Scientist: A histidine stands out on a helix of our target, the UPF0102 protein E6J00_00110 from the Terrabacteria group, beside an exposed strand. A nanobody is designed against that site.

The target sequence is: MTSSLGTSGEALAADHLRGLGYRILAADLRTPLGQLDLVAQDGETLVFVEVKARAGVGFGLPQEAVGYQKMRKLRQLAAYYLQRHPHRGPVRFDVVGLVVRDGRVNRLDHVKNAIES

The starting binder is: QVQLVESGGGLVQPGGSLRLSCAASGFTFSDYDMTWVRQAPGKGPEWIATIYKSGIEAYADSTKGRFTISRDNAKNTLYLQMTSLKPEDTALYYCARIAKNPSPRRRYDYRGPGTQVTVSS

Structure prediction before any mutation:
């Protein structure tokens, strides 16, 4: 059982993606290498989505250096997924940032293609 | 009959600001998630921002920090406040009502005719 905040945040991100027309393929997928938050399809593109919550004291600008190691982990998880679910089209990595104020999600920031090749 | 009518577009210099409005009628506005989409000449539609009936705001990265979506349920009106406008923001902006059961082929069940925003020196 994931935490109530983590579960509701992932559900909110999934609802957002569905509203954009994405199809959710997996949520909270546990692997021996770690956890994939969401896997979705945007047309022919397979999208791996990291969901992050942050405090609402500012706007959710990504930190350049801090994201590098997390993005390497996400690539490892994606490779594990693709070994078991082959995909012939493009692959993309997105980040959905949830801004939390007063214990509630107030804002969502969707960064498409957050990992540069 | 559902109607969405946008206004507030126009010609503005780079760095300028505009506030777009979308007047809604023919449905219970507060029951729906609402969105702004833009379409530049020769390009496909680009999602800009959504405001959920819960009040949560969602933004595309391309417009983060410059645009603010809001709604006034008492006036059945959706807004987009745009600041620090750039020439690449030039597009037709329209509001749309998100379908109750969205799918890859039908995210929105109604949309307005749009209002033109042109950012040029």
């Amino acid at each position: 059982m994931t935490s109530s905040l983590g579960t509701s945040g992932e559900a909110l991100a999934a609802d957002h993606l569905r509203g954009l027309g994405y199809r959710i393929l997996a949520a909270d997928l546990r692997t021996p290498l770690g956890q994939l938050d969401l896997v979705a399809q945007d047309g022919e593109t397979l999208v791996f989505v990291e969901v992050k919550a942050r405090a609402g004291v500012g706007f959710g600008l990504p930190q350049e250096a801090v994201g590098y190691q997390k993005m390497r982990k996400l690539r490892q998880l994606a490779a594990y997924y693709l070994q078991r679910h082959p995909h012939r089209g493009p692959v993309r990595f997105d980040v959905v940032g949830l801004v939390v104020r007063d214990g509630r999600v107030n804002r969502l920031d969707h960064v498409k293609n957050a990992i540069e090749s | 009959q559902v109607q969405l009518v946008e206004s507030g577009g126009g010609l503005v210099q780079p760095g300028g600001s505009l506030r777009l409005s979308c007047a809604a009628s023919g449905f219970t506005f507060s029951d729906y998630d609402m969105t702004w989409v833009r379409q530049a000449p020769g390009k496909g539609p680009e999602w800009i921002a959504t405001i959920y009936k819960s009040g949560i705001e969602a933004y595309a990265d391309s417009t983060k920090g410059r645009f603010t979506i809001s709604r006034d349920n008492a006036k059945n009106t959706l807004y987009l406040q745009m600041t620090s406008l750039k020439p690449e923001d030039t597009a037709l902006y329209y509001c749309a009502r998100i379908a109750k059961n969205p799918s890859p082929r039908r995210r929105y069940d109604y949309r307005g005719p749009g209002t033109q925003v042109t950012v040029s020196s």

How do they meet?

Colleague: The structures and their effects on binding are all computed estimates, with no experimental test behind them. Numbering runs sequentially along each chain, without an antibody scheme. The target's His16 touches binder Trp47 and Tyr52. Binder Glu57, Tyr59 and Asp61 pair backbone to backbone with target Asn106, Leu108 and His110, while the binder's CDR3 loop covers the helix end around target Gly19.

Scientist: Call the best design so far the template. What does Y52F+S103T, in CDR2 and CDR3, do to it?

Colleague: It brings a large predicted loss. Phe52 still touches target His16 but lacks the hydroxyl that hydrogen-bonds to it, and the binder shifts position. Thr103, like the serine, only grazes target Gly21. The missing bond is the likelier cause, though neither swap is isolated.

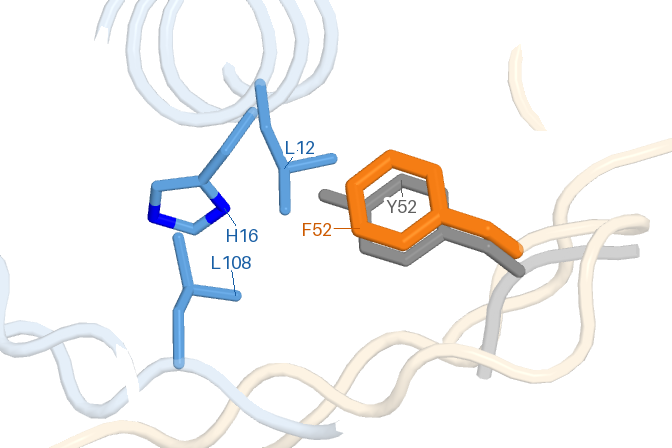
Y52F beside target Leu12, His16 and Leu108, with the old side chain gray, the new one orange and target residues blue. Throughout, dashed lines are the polar contacts of just the one model drawn; the text follows the consensus of the predictions, so the two can differ.

Scientist: What about S103H+R107Y, both in CDR3?

Colleague: That mutant is predicted to destabilize the complex greatly. In the template, binder Arg107 lies against target Leu20 and Gly21 and hydrogen-bonds to the Leu20 backbone. The mutant has no reliable placement, so crowding by the two new rings is only a guess.

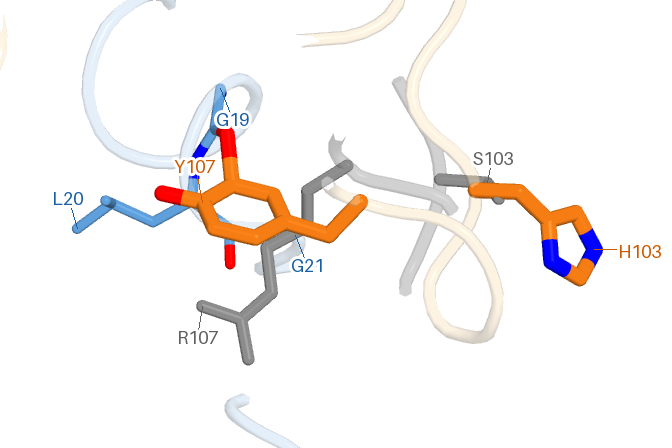
S103H+R107Y near target Gly19, Leu20 and Gly21.

Scientist: And I56L+E57F in CDR2?

Colleague: It is predicted to be very damaging. Binder Ile56 normally nestles against target Leu12 and Val105, while Glu57 pairs with the target strand. No dependable arrangement emerges after the swaps. Leucine keeps isoleucine's size with different branching, but its effect can't be separated from the phenylalanine's.

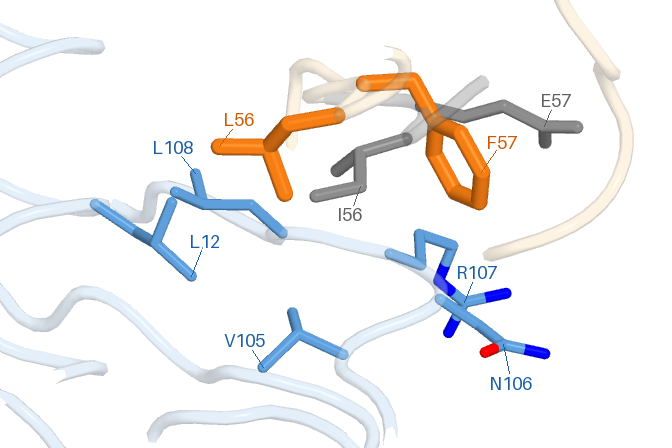
I56L+E57F with target Leu12, Val105, Asn106 and Leu108.

Scientist: How does Y59S, further along CDR2, fare?

Colleague: It gives a predicted loss. Ser59 keeps the backbone bonds to target Leu108 and His110 and adds a hydrogen bond to target Asp109, but the ring's contact with the target's Arg107 disappears. An aromatic face against arginine seems worth more than the new polar bond, which must compete with water.

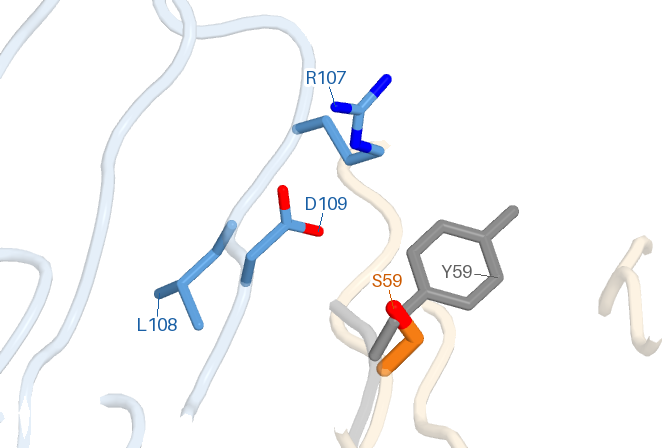
Y59S beside target Arg107, Leu108 and Asp109.

Scientist: What happens with two aromatics in CDR2, I56F+E57W?

Colleague: A large loss is predicted. The template's hydrophobic contact at binder position 56 and strand pairing at 57 give way to an uncertain binding mode. Adjacent bulky rings may keep the strands from lining up.

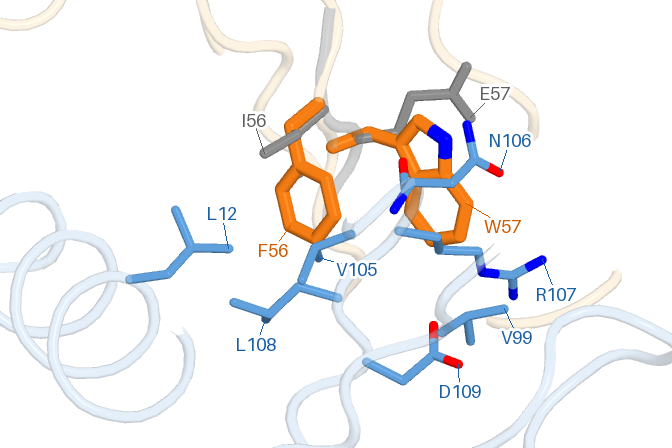
I56F+E57W laid onto the template's pose, near target Leu12, Val105, Asn106 and Leu108.

Scientist: And A58W+P102E, spanning CDR2 and CDR3?

Colleague: This is predicted to be severely damaging. Binder Ala58 sits against target Leu108, and Pro102 against target Arg18 and Gly19. The mutant can't be placed with confidence. Tryptophan may overfill a space suited to a methyl group, or losing proline may loosen the loop.

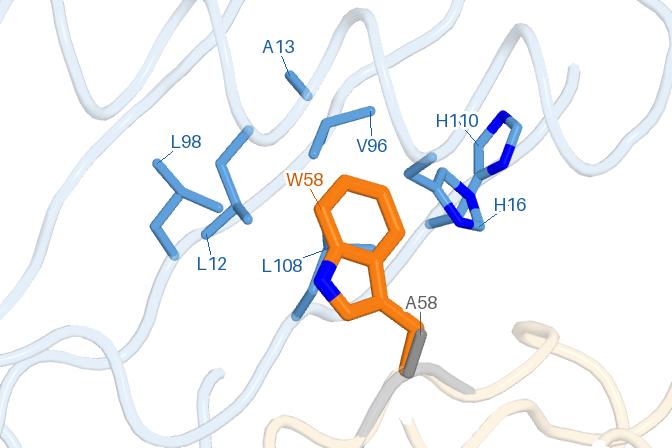
A58W laid onto the template's pose, among target Leu12, His16, Leu108 and His110.

Scientist: What does P104L do in CDR3?

Colleague: It is predicted to destabilize the complex. Binder Pro104 just brushes target Gly21, and leucine finds no lasting contact. So small a difference explains little, though proline's rigidity may help shape the loop.

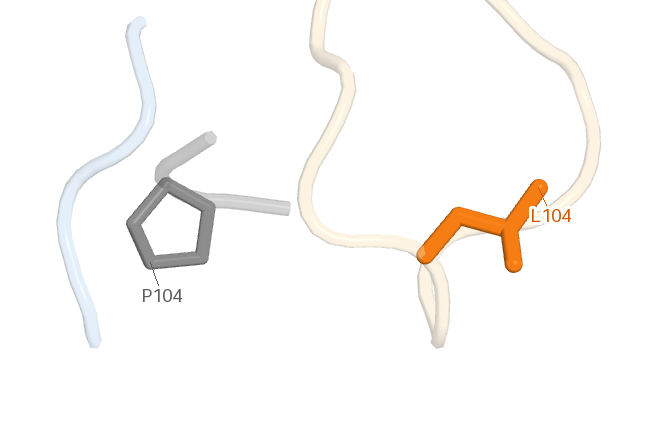
P104L with the old binder laid onto the new pose, and no target residue close enough to draw.

Scientist: Suppose CDR2 takes a charge, with I56E?

Colleague: The prediction is a large loss. Isoleucine's contacts with target Leu12 and Val105 have no trustworthy counterpart in the mutant. A carboxylate would probably give up water there without finding a polar partner.

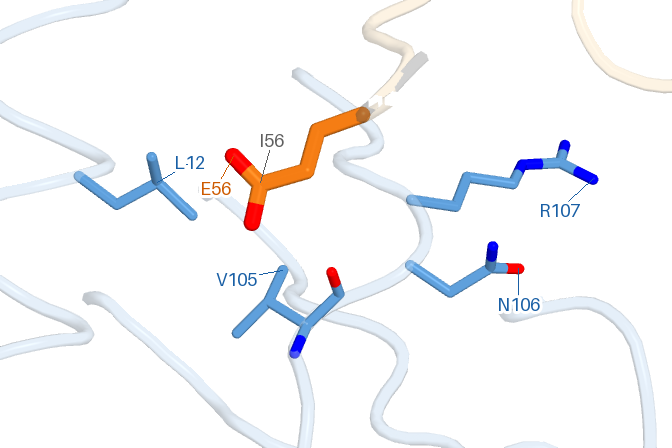
I56E laid onto the template's pose, near target Leu12 and Val105.

Scientist: And I56Y at the same position?

Colleague: That too is predicted to be highly damaging, and the binder's position becomes uncertain. Tyrosine offers target Leu12 and Val105 plenty of nonpolar surface, so size and shape probably matter as well as hydrophobicity.

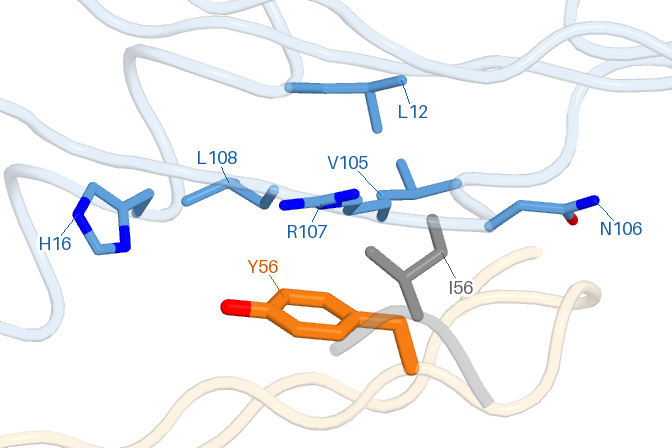
I56Y with target Leu12, His16, Val105 and Leu108.

Scientist: Next door, what about E57N?

Colleague: It is predicted to destabilize the complex sharply. Binder Glu57 bonds to target Asn106 and Leu108 through its backbone, which asparagine could in principle do too, yet the mutant has no convincing fit. The contacts don't explain this, but asparagine's weak preference for strands might.

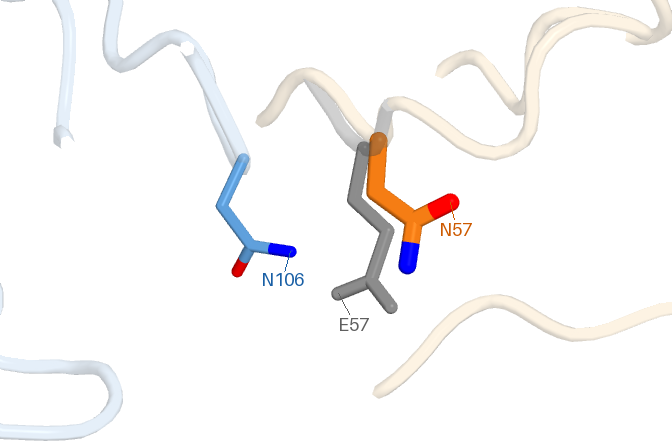
E57N beside target Asn106.

Scientist: How does E57W behave alone?

Colleague: Again there is a large predicted loss, with no settled geometry replacing the pairing to target Asn106 and Leu108. Tryptophan generally suits strands, so strand preference can't be the whole story. Its bulk or the lost charge may matter.

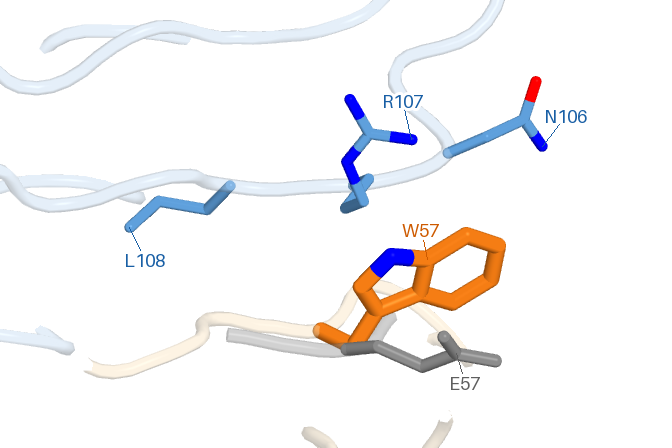
E57W near target Asn106, Arg107 and Leu108.

Scientist: And E57L+N101D, which adds a CDR3 swap?

Colleague: A predicted loss, though a milder one. Leu57 retains the backbone bond to target Leu108 but drops the one to Asn106. Binder position 101 makes no consistent contact before or after. The strand pairing may be fraying, although an indirect effect of Asp101 remains possible.

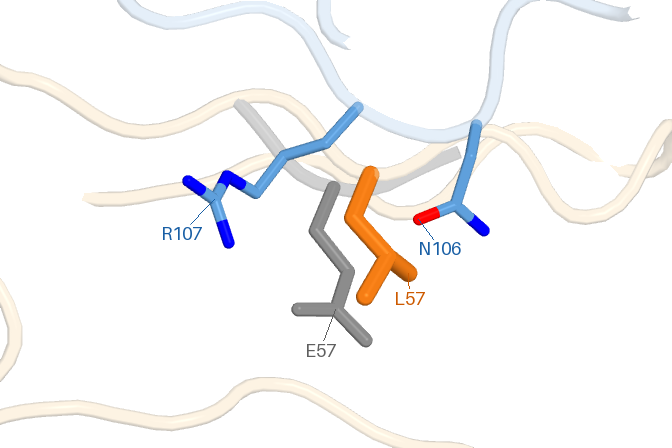
E57L beside target Asn106 and Arg107.

Scientist: What about a tyrosine in each loop, I56Y+R107Y?

Colleague: The pair is predicted to be very damaging. The original residues reach target Leu12, Val105, Leu20 and Gly21, while the mutant's contacts are unresolved. I56Y alone already costs heavily, so this says little about Tyr107.

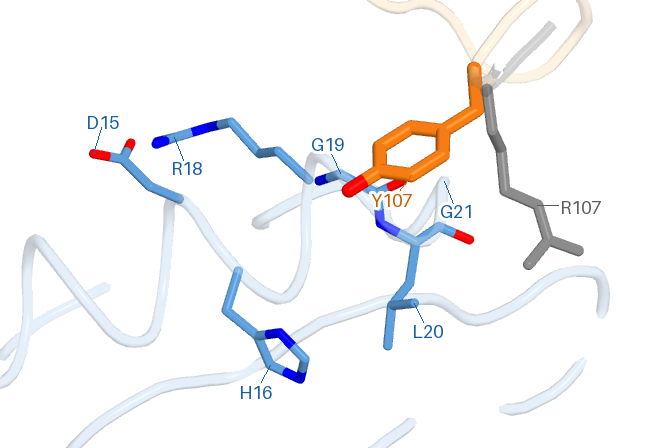
R107Y laid onto the template's pose, near target His16, Gly19, Leu20 and Gly21.

Scientist: What does R107Q do in CDR3?

Colleague: It brings a large predicted gain and becomes the template. Gln107 stays against target Leu20 and Gly21, although arginine's hydrogen bond to the Leu20 backbone is gone. The contacts alone don't account for the gain. Perhaps a shorter, neutral side chain costs less to immobilize and strip of water beside these uncharged residues.

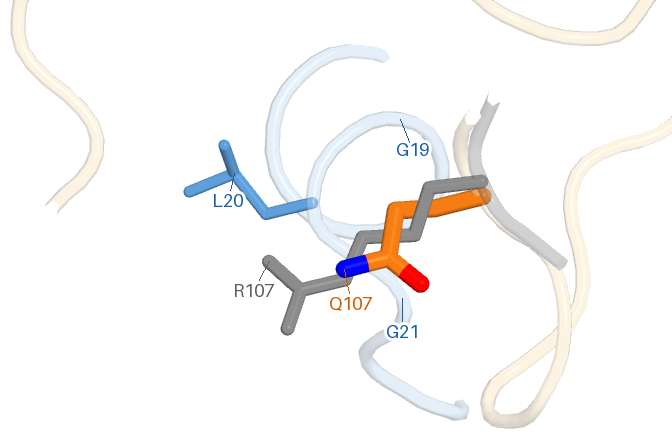
R107Q with target Gly19, Leu20 and Gly21.

Scientist: On that template, how does I56V fare in CDR2?

Colleague: It is predicted to be tolerated, with essentially no change, so the template keeps isoleucine. Here Ile56 touches target Leu12, whereas valine touches target Val105. Both are compact, hydrophobic and branched near the backbone, which may be what this patch needs.

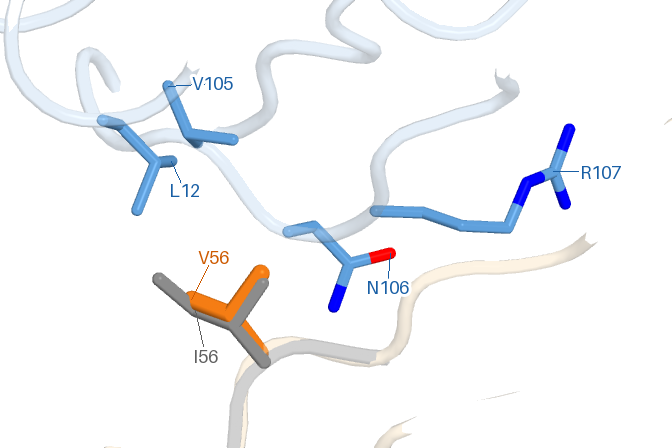
I56V near target Leu12 and Val105.

Scientist: And I98L+Q107R in CDR3?

Colleague: That mutant is predicted to destabilize the complex. Leu98 meets target Gly19 more fully than isoleucine does, and binder Arg107 regains its bond to the target's Leu20 backbone. Given the R107Q result, the returning arginine is the likely liability, with leucine's own effect unknown.

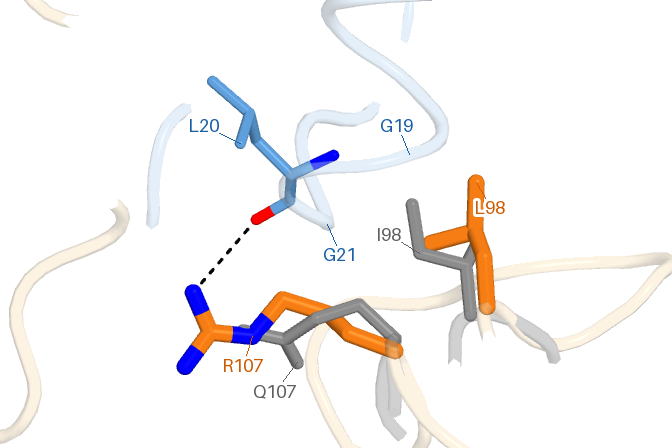
I98L+Q107R beside target Gly19, Leu20 and Gly21.

Scientist: What about Y108F, also in CDR3?

Colleague: A loss is predicted. Binder Tyr108 lightly touches target Gly19 and Leu20, while phenylalanine skims only Gly19. A polar group may suit this rim of the interface, but such faint contacts are thin evidence.

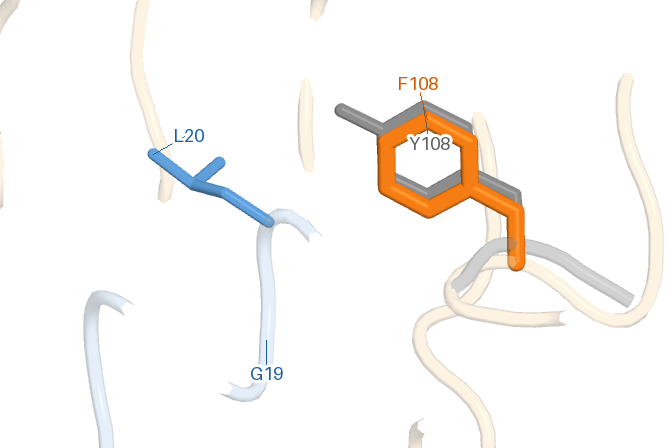
Y108F near target Gly19 and Leu20.

Scientist: And R105G+Y108H in the same loop?

Colleague: This is predicted to be advantageous, and both swaps join the template. Binder position 105 has no stable contact either way, and His108 only grazes target Gly19. The new contacts appear nearby, where binder Pro104 now rests against target Arg23 and Gln107 also reaches target Gly19. Glycine may let the loop settle closer, and removing a positive charge may ease the approach to Arg23, but neither swap can take sole credit.

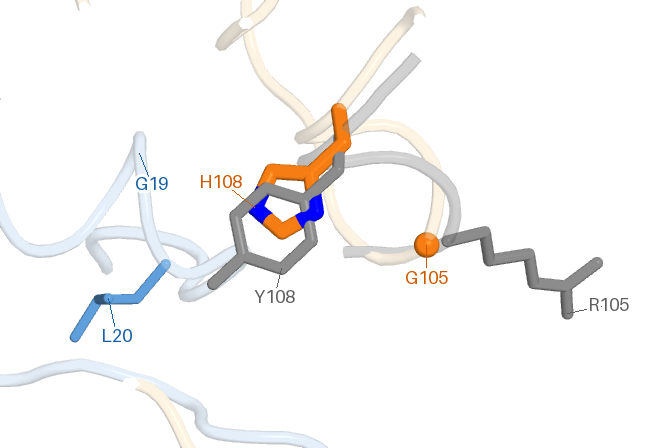
R105G+Y108H with target Gly19 and Leu20.

Scientist: Which design comes out best overall?

Colleague: The one carrying R105G+R107Q+Y108H, a large predicted gain over the start, with a confidently modeled interface.

Its sequence is: QVQLVESGGGLVQPGGSLRLSCAASGFTFSDYDMTWVRQAPGKGPEWIATIYKSGIEAYADSTKGRFTISRDNAKNTLYLQMTSLKPEDTALYYCARIAKNPSPGRQHDYRGPGTQVTVSS

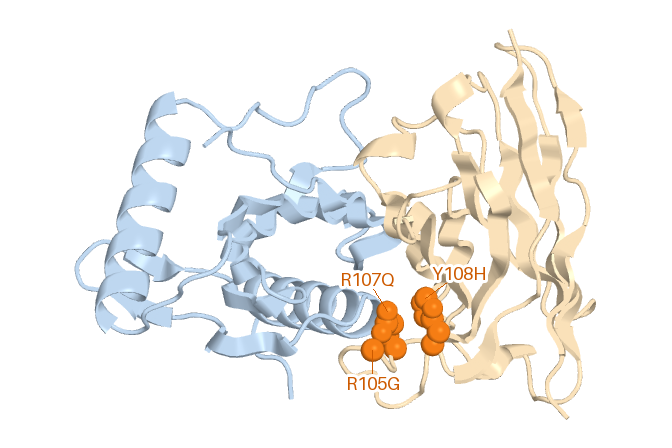
The whole final complex, with the target pale blue, the binder pale orange and side chains that differ from the start as orange spheres.

Scientist: So what does this target want from a binder?

Colleague: The predictions favor preserving the backbone pairing of binder Glu57, Tyr59 and Asp61 with the target strand, keeping glutamate at 57 and the ring at 59. They favor isoleucine or valine at 56 for target Leu12 and Val105, and disfavor glutamate or tyrosine there. Paired swaps suggest, less firmly, keeping binder Ala58 small, Pro102 in place and the Tyr52 hydroxyl for target His16. The binder's framework Trp47 touches target His16, Leu20 and His110, though no mutant probes it.

At the helix end, the predictions favor a CDR3 with Pro104, glutamine over arginine at 107, and Gly105 together with His108. They argue against adding bulky rings at binder positions 56 to 58, and against choosing a side chain merely because it adds a hydrogen bond.